The starting design is an antibody Fv bound, in the model, to a mostly helical face of a response regulator from Gracilibacillus.

Target: MQKTVLVVDDQMGIRLLLEEVIQSEGYQVELAMNGREADEFIQKKAPDLIILDYKLPIIDGATLLKQLEDQGLMIPTIVMSGLPERAQEQVKGIKSVKKITEKPFQLDDMRQMVHSLLRE

Starting design: VH: EVQLVESGGALVQPGRSLRLSCAASGFTFSNYRDHWVRQAPGKGLEWVSGIRHRGVILGYADSVKGRFTISRDNAKNSLYLQVNSLRAEDTALYYCVKRKLVYDFETGQLYIIYYWGQGTLVTVSS VL: DIVMTQFPLSLPVTPGEPASISCRSSQSLRYDGSVTRLDWYLQKPGQSPQLLIYLLSERASGVPDRFSGSGSGTDFTLKISRVEAEDVGVYYCMQSGKGRTFGQGTRLEIK

The two are predicted to dock like this:
């Protein structure tokens, strides 16, 4: 069964860029522009990986991830942030966060992180 | 600069097969999606099929499913369309199309660029 | 497949005047994170198609600002604020949200 990645970012260019990169690796991609859309998708069908902007409108990234963990949904997550050291402090203790990456990011680095996390 | 040259079009009888090829030059090895689009004489455009860089097929138009097969050879920088069981309605100019993404890290803005070849003509006539 | 219907099919225009081409989809176009995957192409006489507008409203590189795209749901519009002689050709809308389908084309001609 083909693995699914959920990309959550309020910037259209980032969503489309990540969709292209991830789909080229053979994975299915779903897009969300805010935490509410992300939550709605996750509740309907849990993805195999989340790529999440730390700062999201409506429901921020850390809040969303804490809510999912409280529900027992332990989905591996890559957090993107313009301030990665601050994001690391605020997601500290959230077990589903596997990687924190800076925005902007290199395409090959993102591709490799996705592959690494989905190999398992 | 990306250049696309299609070949393999011919005049053939119904039921025959052809292999259409698209040779690309100036191509960089990332984030391209390849498509075949056809245009019957005097008619509009019809998307036929698409394929990603790593060989993942995007799909086929209903009109060609089961008869056409898209493939690519990354070593030769080439795109192919095997067209089997040809019918009169398959008569068309077949375009090779590549989609390139250009990403600006400073703005986070994505630009989408399409490259089109000149087409190769397939004529199916009894 | 999603059917894309264009209106009008033929559009004679006087140079310098505005033009408007409509495109309607048989179902609402998919919004993947609020992305509308609707493009517009121009095929000039004797040429391969060229991209004008992508993602509903984004102008492709080199496309003059007299071209604009808009719409939502099932109804989409390409506008040319001031038609020039070089704008002659056939305009196609295309959706890529679910499969890929073109409209039947709108032939723009100078009166």
């Amino acid at each position: 069964m083909q693995k699914t990645v959920l990309v959550v970012d309020d910037q259209m260019g980032i969503r489309l860029l990540l969709e292209e990169v991830i789909q080229s690796e053979g994975y299915q991609v779903e897009l969300a522009m805010n935490g509410r859309e992300a939550d709605e998708f996750i509740q309907k069908k849990a993805p195999d990986l989340i790529i999440l902007d730390y700062k999201l409108p409506i429901i921020d990234g850390a809040t969303l991830l804490k809510q999912l963990e409280d529900q027992g949904l332990m989905i591996p997550t890559i957090v993107m942030s313009g301030l990665p050291e601050r994001a690391q402090e605020q997601v500290k203790g959230i077990k589903s966060v596997k990687k924190i990456t800076e925005k902007p990011f290199q395409l090959d680095d993102m591709r490799q992180m996705v592959h690494s996390l989905l190999r398992e | 600069e990306v250049q696309l040259v299609e070949s393999g079009g011919a005049l053939v009888q119904p039921g025959r097969s052809l292999r259409l090829s698209c040779a690309a030059s100036g191509f960089t090895f990332s984030n391209y999606r390849d498509h075949w689009v056809r245009q019957a004489p005097g008619k509009g455009l019809e998307w036929v099929s698409g394929i990603r860089h790593r060989g993942v097929i995007l799909g086929y138009a209903d009109s060609v499913k089961g008869r056409f097969t898209i493939s690519r050879d990354n070593a030769k920088n080439s795109l192919y369309l095997q067209v089997n069981s040809l019918r009169a309605e398959d008569t068309a100019l077949y375009y090779c199309v590549k989609r390139k993404l250009v990403y600006d890290f400073e703005t986070g803005q994505l630009y989408i660029i399409y490259y089109w070849g000149q087409g190769t003509l397939v004529t199916v006539s009894s | 497949d999603i059917v894309m219907t264009q209106f009008p099919l033929s559009l004679p225009v006087t140079p310098g005047e505005p033009a408007s081409i409509s495109c309607r989809s048989s179902q609402s176009l998919r919004y993947d994170g609020s992305v509308t995957r609707l493009d517009w192409y121009l095929q000039k006489p004797g040429q391969s198609p060229q991209l004008l507008i992508y993602l509903l409203s984004e102008r492709a590189s080199g496309v003059p600002d007299r071209f604009s795209g808009s719409g939502s749901g099932t109804d989409f519009t390409l506008k040319i604020s001031r038609v020039e002689a070089e704008d002659v050709g056939v305009y196609y809308c295309m959706q890529s949200g679910k499969g890929r389908t073109f409209g039947q084309g709108t032939r723009l001609e100078i009166k």

Numbering runs sequentially along each chain rather than following an antibody scheme, and binder residues are marked heavy or light. In CDR-H3, heavy Y103, F105 and L110 cover a largely nonpolar patch made of target G13, I14, L16, L17, P104 and F105. Light V35 and L55 rest against target M12 and L16. Nearby, arginines meet acidic side chains: heavy R33 and R99 pair with target E20, heavy R54 with target E25, and light R37 with target E19.

All structures and binding effects here are computed, not measured.

## Mutant 1

What happens when two interface side chains shrink, through heavy Y103→S and light L55→V?

Result: Predicted affinity decreases relative to the start. The tyrosine lies against target I14 and L17, and the leucine against target M12 and L16. The mutant cannot be placed reliably, but shorter side chains plausibly leave this greasy surface less covered.

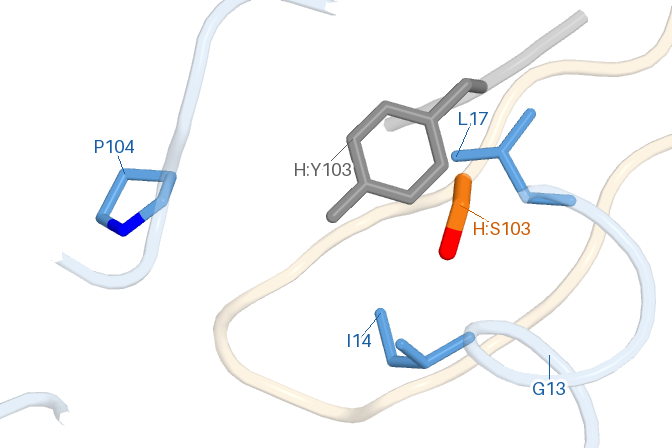
Heavy Y103→S near target G13, I14, L17 and P104, with the old side chain gray, the new one orange and target residues blue. Dashes in these pictures mark polar contacts in a single prediction; the text counts only contacts that most of the models share.

## Mutant 2

How does the design respond to added bulk from heavy L101→Y and light G33→R?

Result: It underperforms in silico, so the start remains the running best. Heavy L101 sits against target E20, while light G33 has no consistent contact. Crowding is possible at either site, though there is no dependable structure to check.

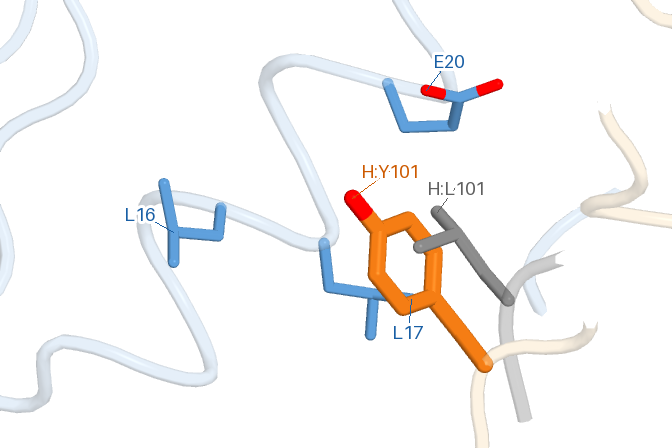
Heavy L101→Y beside target L16, L17 and E20.

## Mutant 3

What does heavy H53→Q do in CDR-H2?

Result: The mutant is predicted to bind more tightly and becomes the running best. The histidine has no lasting contact with the target, whereas glutamine hydrogen-bonds to target E20 and rests on S24. Its flexible amide seems better placed to reach the carboxylate.

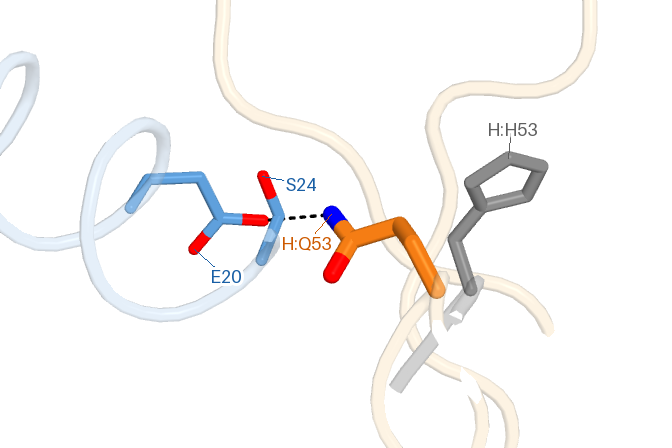
Heavy H53→Q with target E20 and S24.

## Mutant 4

Do two conservative swaps, heavy L110→I and light S34→T, make a difference?

Result: Predicted affinity decreases sharply, and the pair is dropped. Beforehand, heavy L110 touches target G13 and L16, and light S34 touches target M33. Both replacements branch next to the backbone, but with no trustworthy pose and two simultaneous mutations, the cause is unresolved.

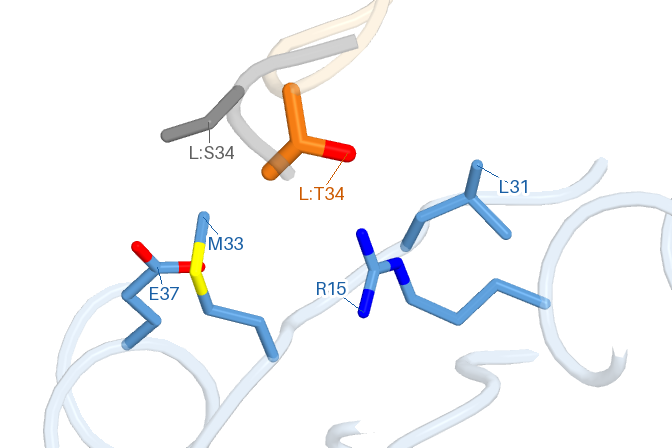
Light S34→T near target R15, L31, M33 and E37.

## Mutant 5

What comes of pairing heavy Y103→M with heavy L110→N in CDR-H3?

Result: The combination is predicted to be strongly deleterious. In the running best, the tyrosine hydrogen-bonds to target Q11 and covers G13, I14 and L17, next to the leucine on target G13 and L16. The new contacts are uncertain, but losing the ring and adding a polar amide probably suits this patch poorly.

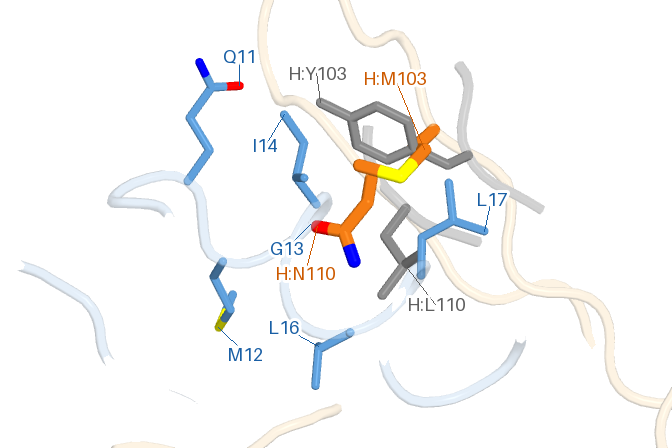
Heavy Y103→M and L110→N among target Q11, M12, G13, I14, L16 and L17.

## Mutant 6

What about heavy L110→A on its own?

Result: This mutant is predicted to bind far more weakly. No convincing complex emerges, but the single mutation shows that the position matters. Target G13 has no side chain, and alanine is probably too short to fill the space over it and reach target L16.

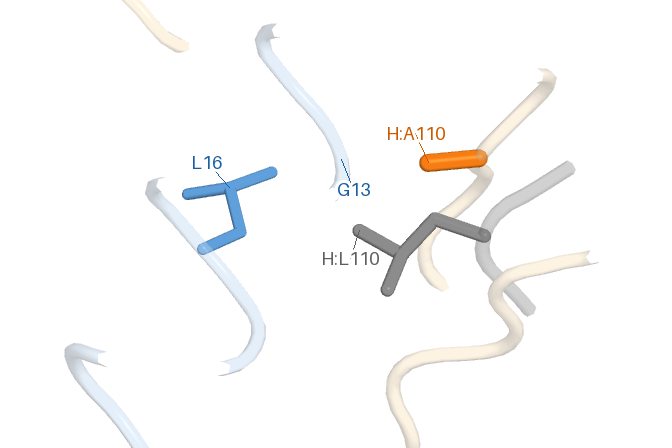
Heavy L110→A beside target G13 and L16.

## Mutant 7

How do heavy V56→M and light L55→D fare together?

Result: They underperform in silico by a wide margin. Heavy V56 only grazes target G26, while light L55 leans on target L16. Burying a carboxylate against leucine would be costly, though the mutant's placement is unclear and the methionine may also contribute.

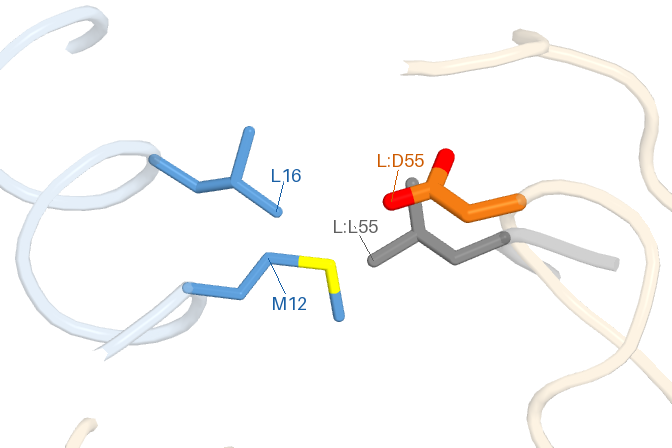
Light L55→D near target M12 and L16.

## Mutant 8

What follows from light D32→P in CDR-L1?

Result: Predicted affinity increases, and the mutation is carried forward. The aspartate sits near target E19, another negative charge, whereas proline just brushes target L31. The gain likely reflects relief of that repulsion, perhaps helped by a stiffer loop.

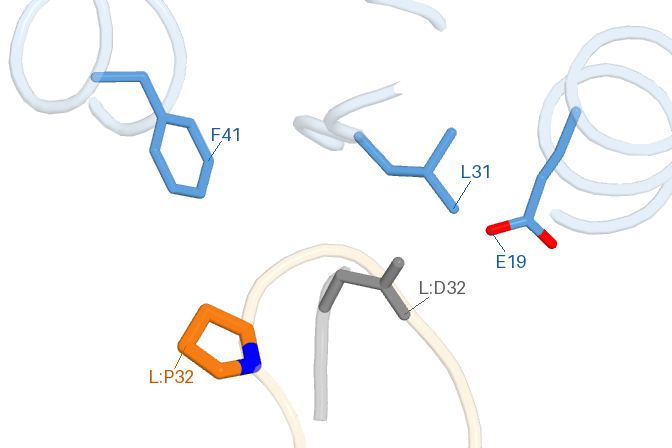
Light D32→P with target E19, L31 and F41.

## Mutant 9

What is the effect of two glutamines, heavy R99→Q and heavy L101→Q?

Result: The pair is predicted to be deleterious. Heavy position 99 loses its salt bridge to target E20, and heavy 101 keeps only a faint touch on target L16 and E20. Neighbors shift too: heavy Q53 and R33 lose hydrogen bonds to target E20 and Q23, respectively. New links from heavy R52 to target E20 and heavy N31 to target R111 apparently do not compensate.

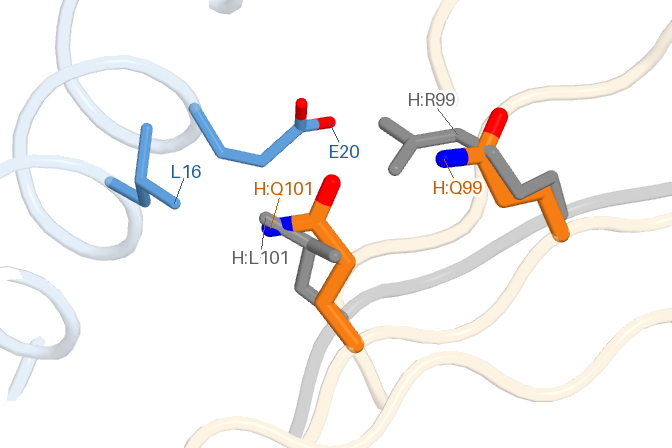
Heavy R99→Q and L101→Q beside target L16 and E20.

## Mutant 10

Where do heavy R54→L and light V35→P take the design?

Result: The mutant outperforms the running best in silico and replaces it. Leucine stays against target S24 but gives up the salt bridge to E25, while proline keeps valine's contacts with target M12 and L16. Heavy R33 also loses some packing on target E20. These contacts do not explain the gain, and neither mutation can be credited alone.

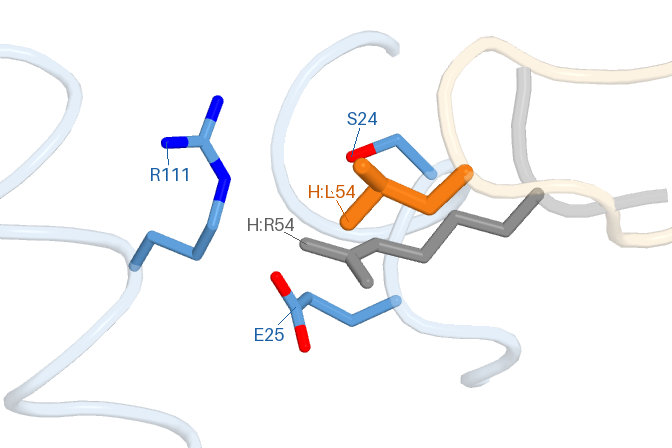
Heavy R54→L near target S24, E25 and R111.

## Mutant 11

What if heavy V56→T is combined with heavy F105→W?

Result: The pair is predicted to be beneficial, and both are kept. Tryptophan holds on to target I14, P104 and F105 and trades L17 for K103, while threonine only skims target G26. Elsewhere, heavy R33 settles back on target E20 and light L55 on target M12, as heavy R52 and L54 leave target S24. The broader ring may suit the target loop, although its effect is not isolated.

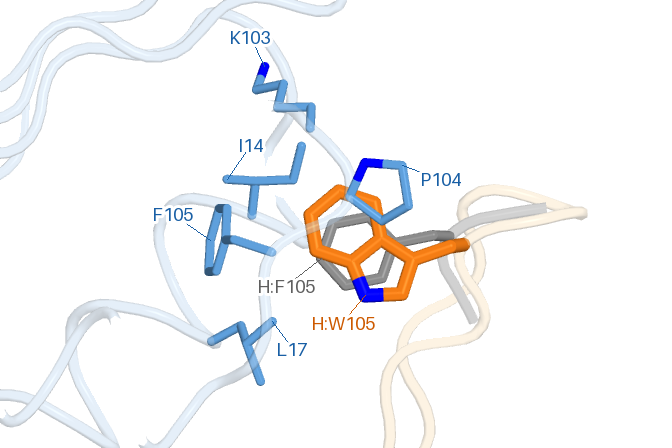
Heavy F105→W among target I14, L17, K103, P104 and F105.

## Mutant 12

How does heavy R33→P in CDR-H1 play out?

Result: The design is predicted to bind more weakly, so arginine stays. Proline still touches target E20 but supplies neither the salt bridge to it nor the hydrogen bond to target Q23. Those polar interactions appear to be what makes arginine useful here.

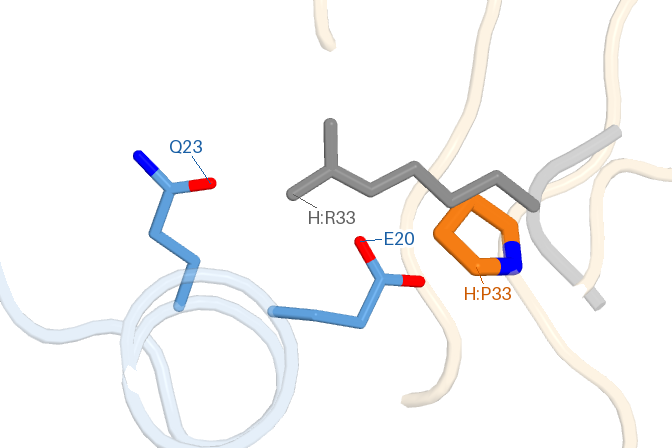
Heavy R33→P with target E20 and Q23.

## Mutant 13

What do heavy Y103→Q and light G33→V do together?

Result: Predicted affinity decreases steeply. The ring covering target G13, I14 and L17 is removed, along with its hydroxyl's bond to target Q11. By now the backbone of light G33 hydrogen-bonds to target R15 and E37, a close approach that valine might obstruct. The modelled complex is too uncertain to separate these possibilities.

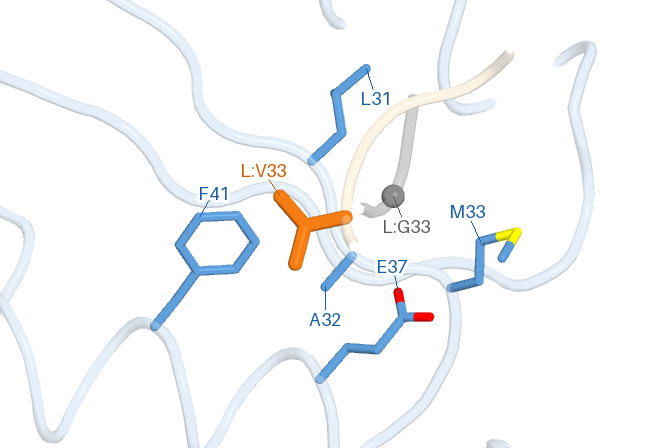
Light G33→V near target L31, A32, M33, E37 and F41.

## Mutant 14

And heavy Y103→T alone?

Result: It underperforms in silico. Threonine still touches target G13 and I14 and hydrogen-bonds to the G13 backbone, but no longer reaches Q11 or L17. Heavy W105 picks up target L17 while releasing K103, and heavy G108 gains a backbone bond to target G13. Even so, tyrosine's reach seems to be worth more.

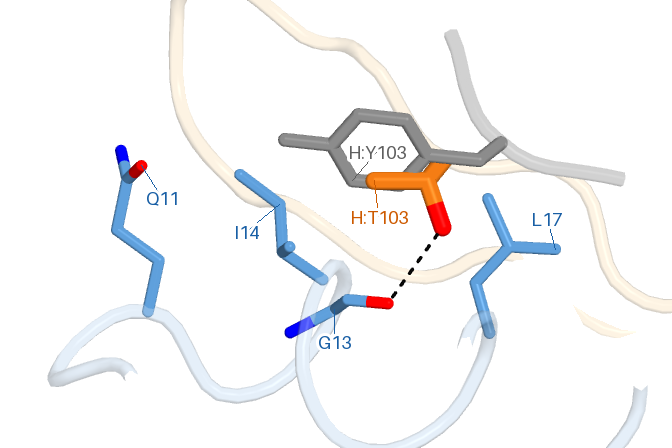
Heavy Y103→T with target Q11, G13, I14 and L17.

## Mutant 15

What happens when heavy L110→I returns, this time alongside heavy R52→L?

Result: The mutant is predicted to bind more tightly and takes over as the running best. Heavy L52 touches target S24 as well as Q23, isoleucine preserves the contacts with target G13 and L16, and heavy L101 gains target L16. Meanwhile, heavy Y103 loses its bond to target Q11, and light L55 leaves target M12 and L16.

Isoleucine is evidently acceptable here, suggesting that mutant 4 suffers from light S34→T or from its earlier sequence background.

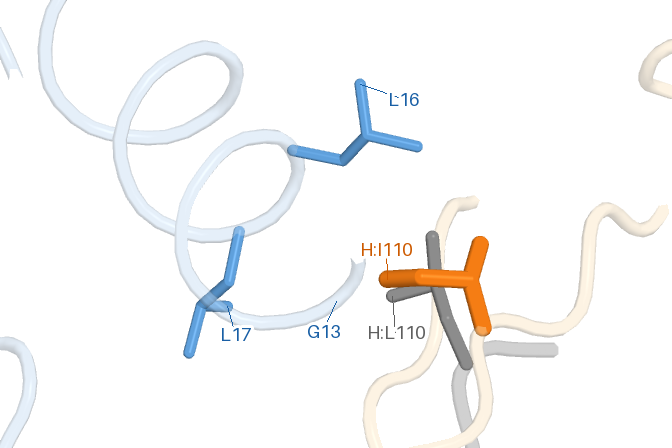
Heavy L110→I beside target G13, L16 and L17.

## Mutant 16

What does a positive charge from light Y31→K bring?

Result: The mutation is predicted to be about neutral and is not kept. Tyrosine has no regular target contact, while lysine forms a salt bridge with target E30. At the interface rim, competition from water may leave such a pair worth little.

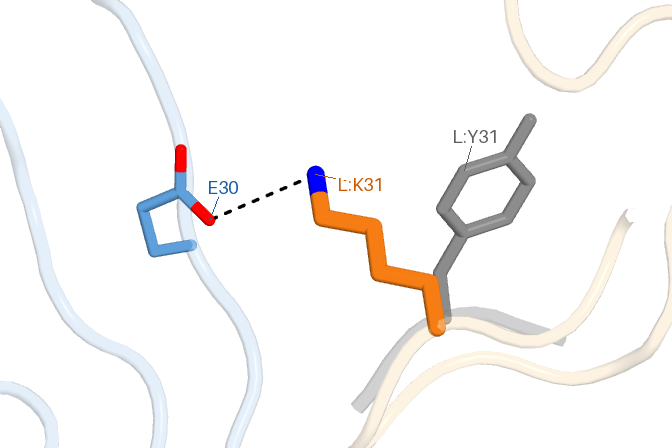
Light Y31→K with target E30.

## What this target wants

Mutant 15 is the overall best, with a confidently modelled interface and far tighter predicted binding than the start. It carries heavy R52→L, H53→Q, R54→L, V56→T, F105→W and L110→I, plus light D32→P and V35→P.

Final design: VH: EVQLVESGGALVQPGRSLRLSCAASGFTFSNYRDHWVRQAPGKGLEWVSGILQLGTILGYADSVKGRFTISRDNAKNSLYLQVNSLRAEDTALYYCVKRKLVYDWETGQIYIIYYWGQGTLVTVSS VL: DIVMTQFPLSLPVTPGEPASISCRSSQSLRYPGSPTRLDWYLQKPGQSPQLLIYLLSERASGVPDRFSGSGSGTDFTLKISRVEAEDVGVYYCMQSGKGRTFGQGTRLEIK

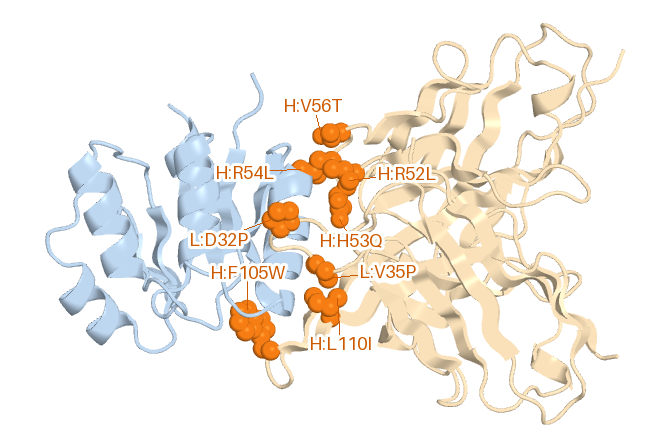
The final complex, with the target pale blue, the binder pale orange and side chains that differ from the start as orange spheres.

The predictions favor substantial hydrophobic side chains over target G13, I14, L16, L17 and the P104 loop: tyrosine at heavy 103, a large aromatic at heavy 105, leucine at heavy 101, and leucine or isoleucine at heavy 110. Light P35 extends this cover to target M12.

Around target E20, they favor positive charges and hydrogen-bond donors, supplied by heavy R33, R99 and Q53. Light R37, never varied, pairs with target E19, and light G33 offers its backbone to target R15 and E37. Charge appears less necessary beside target Q23 to E25, where leucines serve at heavy 52 and 54.

The predictions argue against small side chains at heavy 103 or 110, stripping target E20 of its arginine partners, and placing an acid near target E19 or, less certainly, L16. An extra salt bridge at the rim does not by itself promise higher predicted affinity.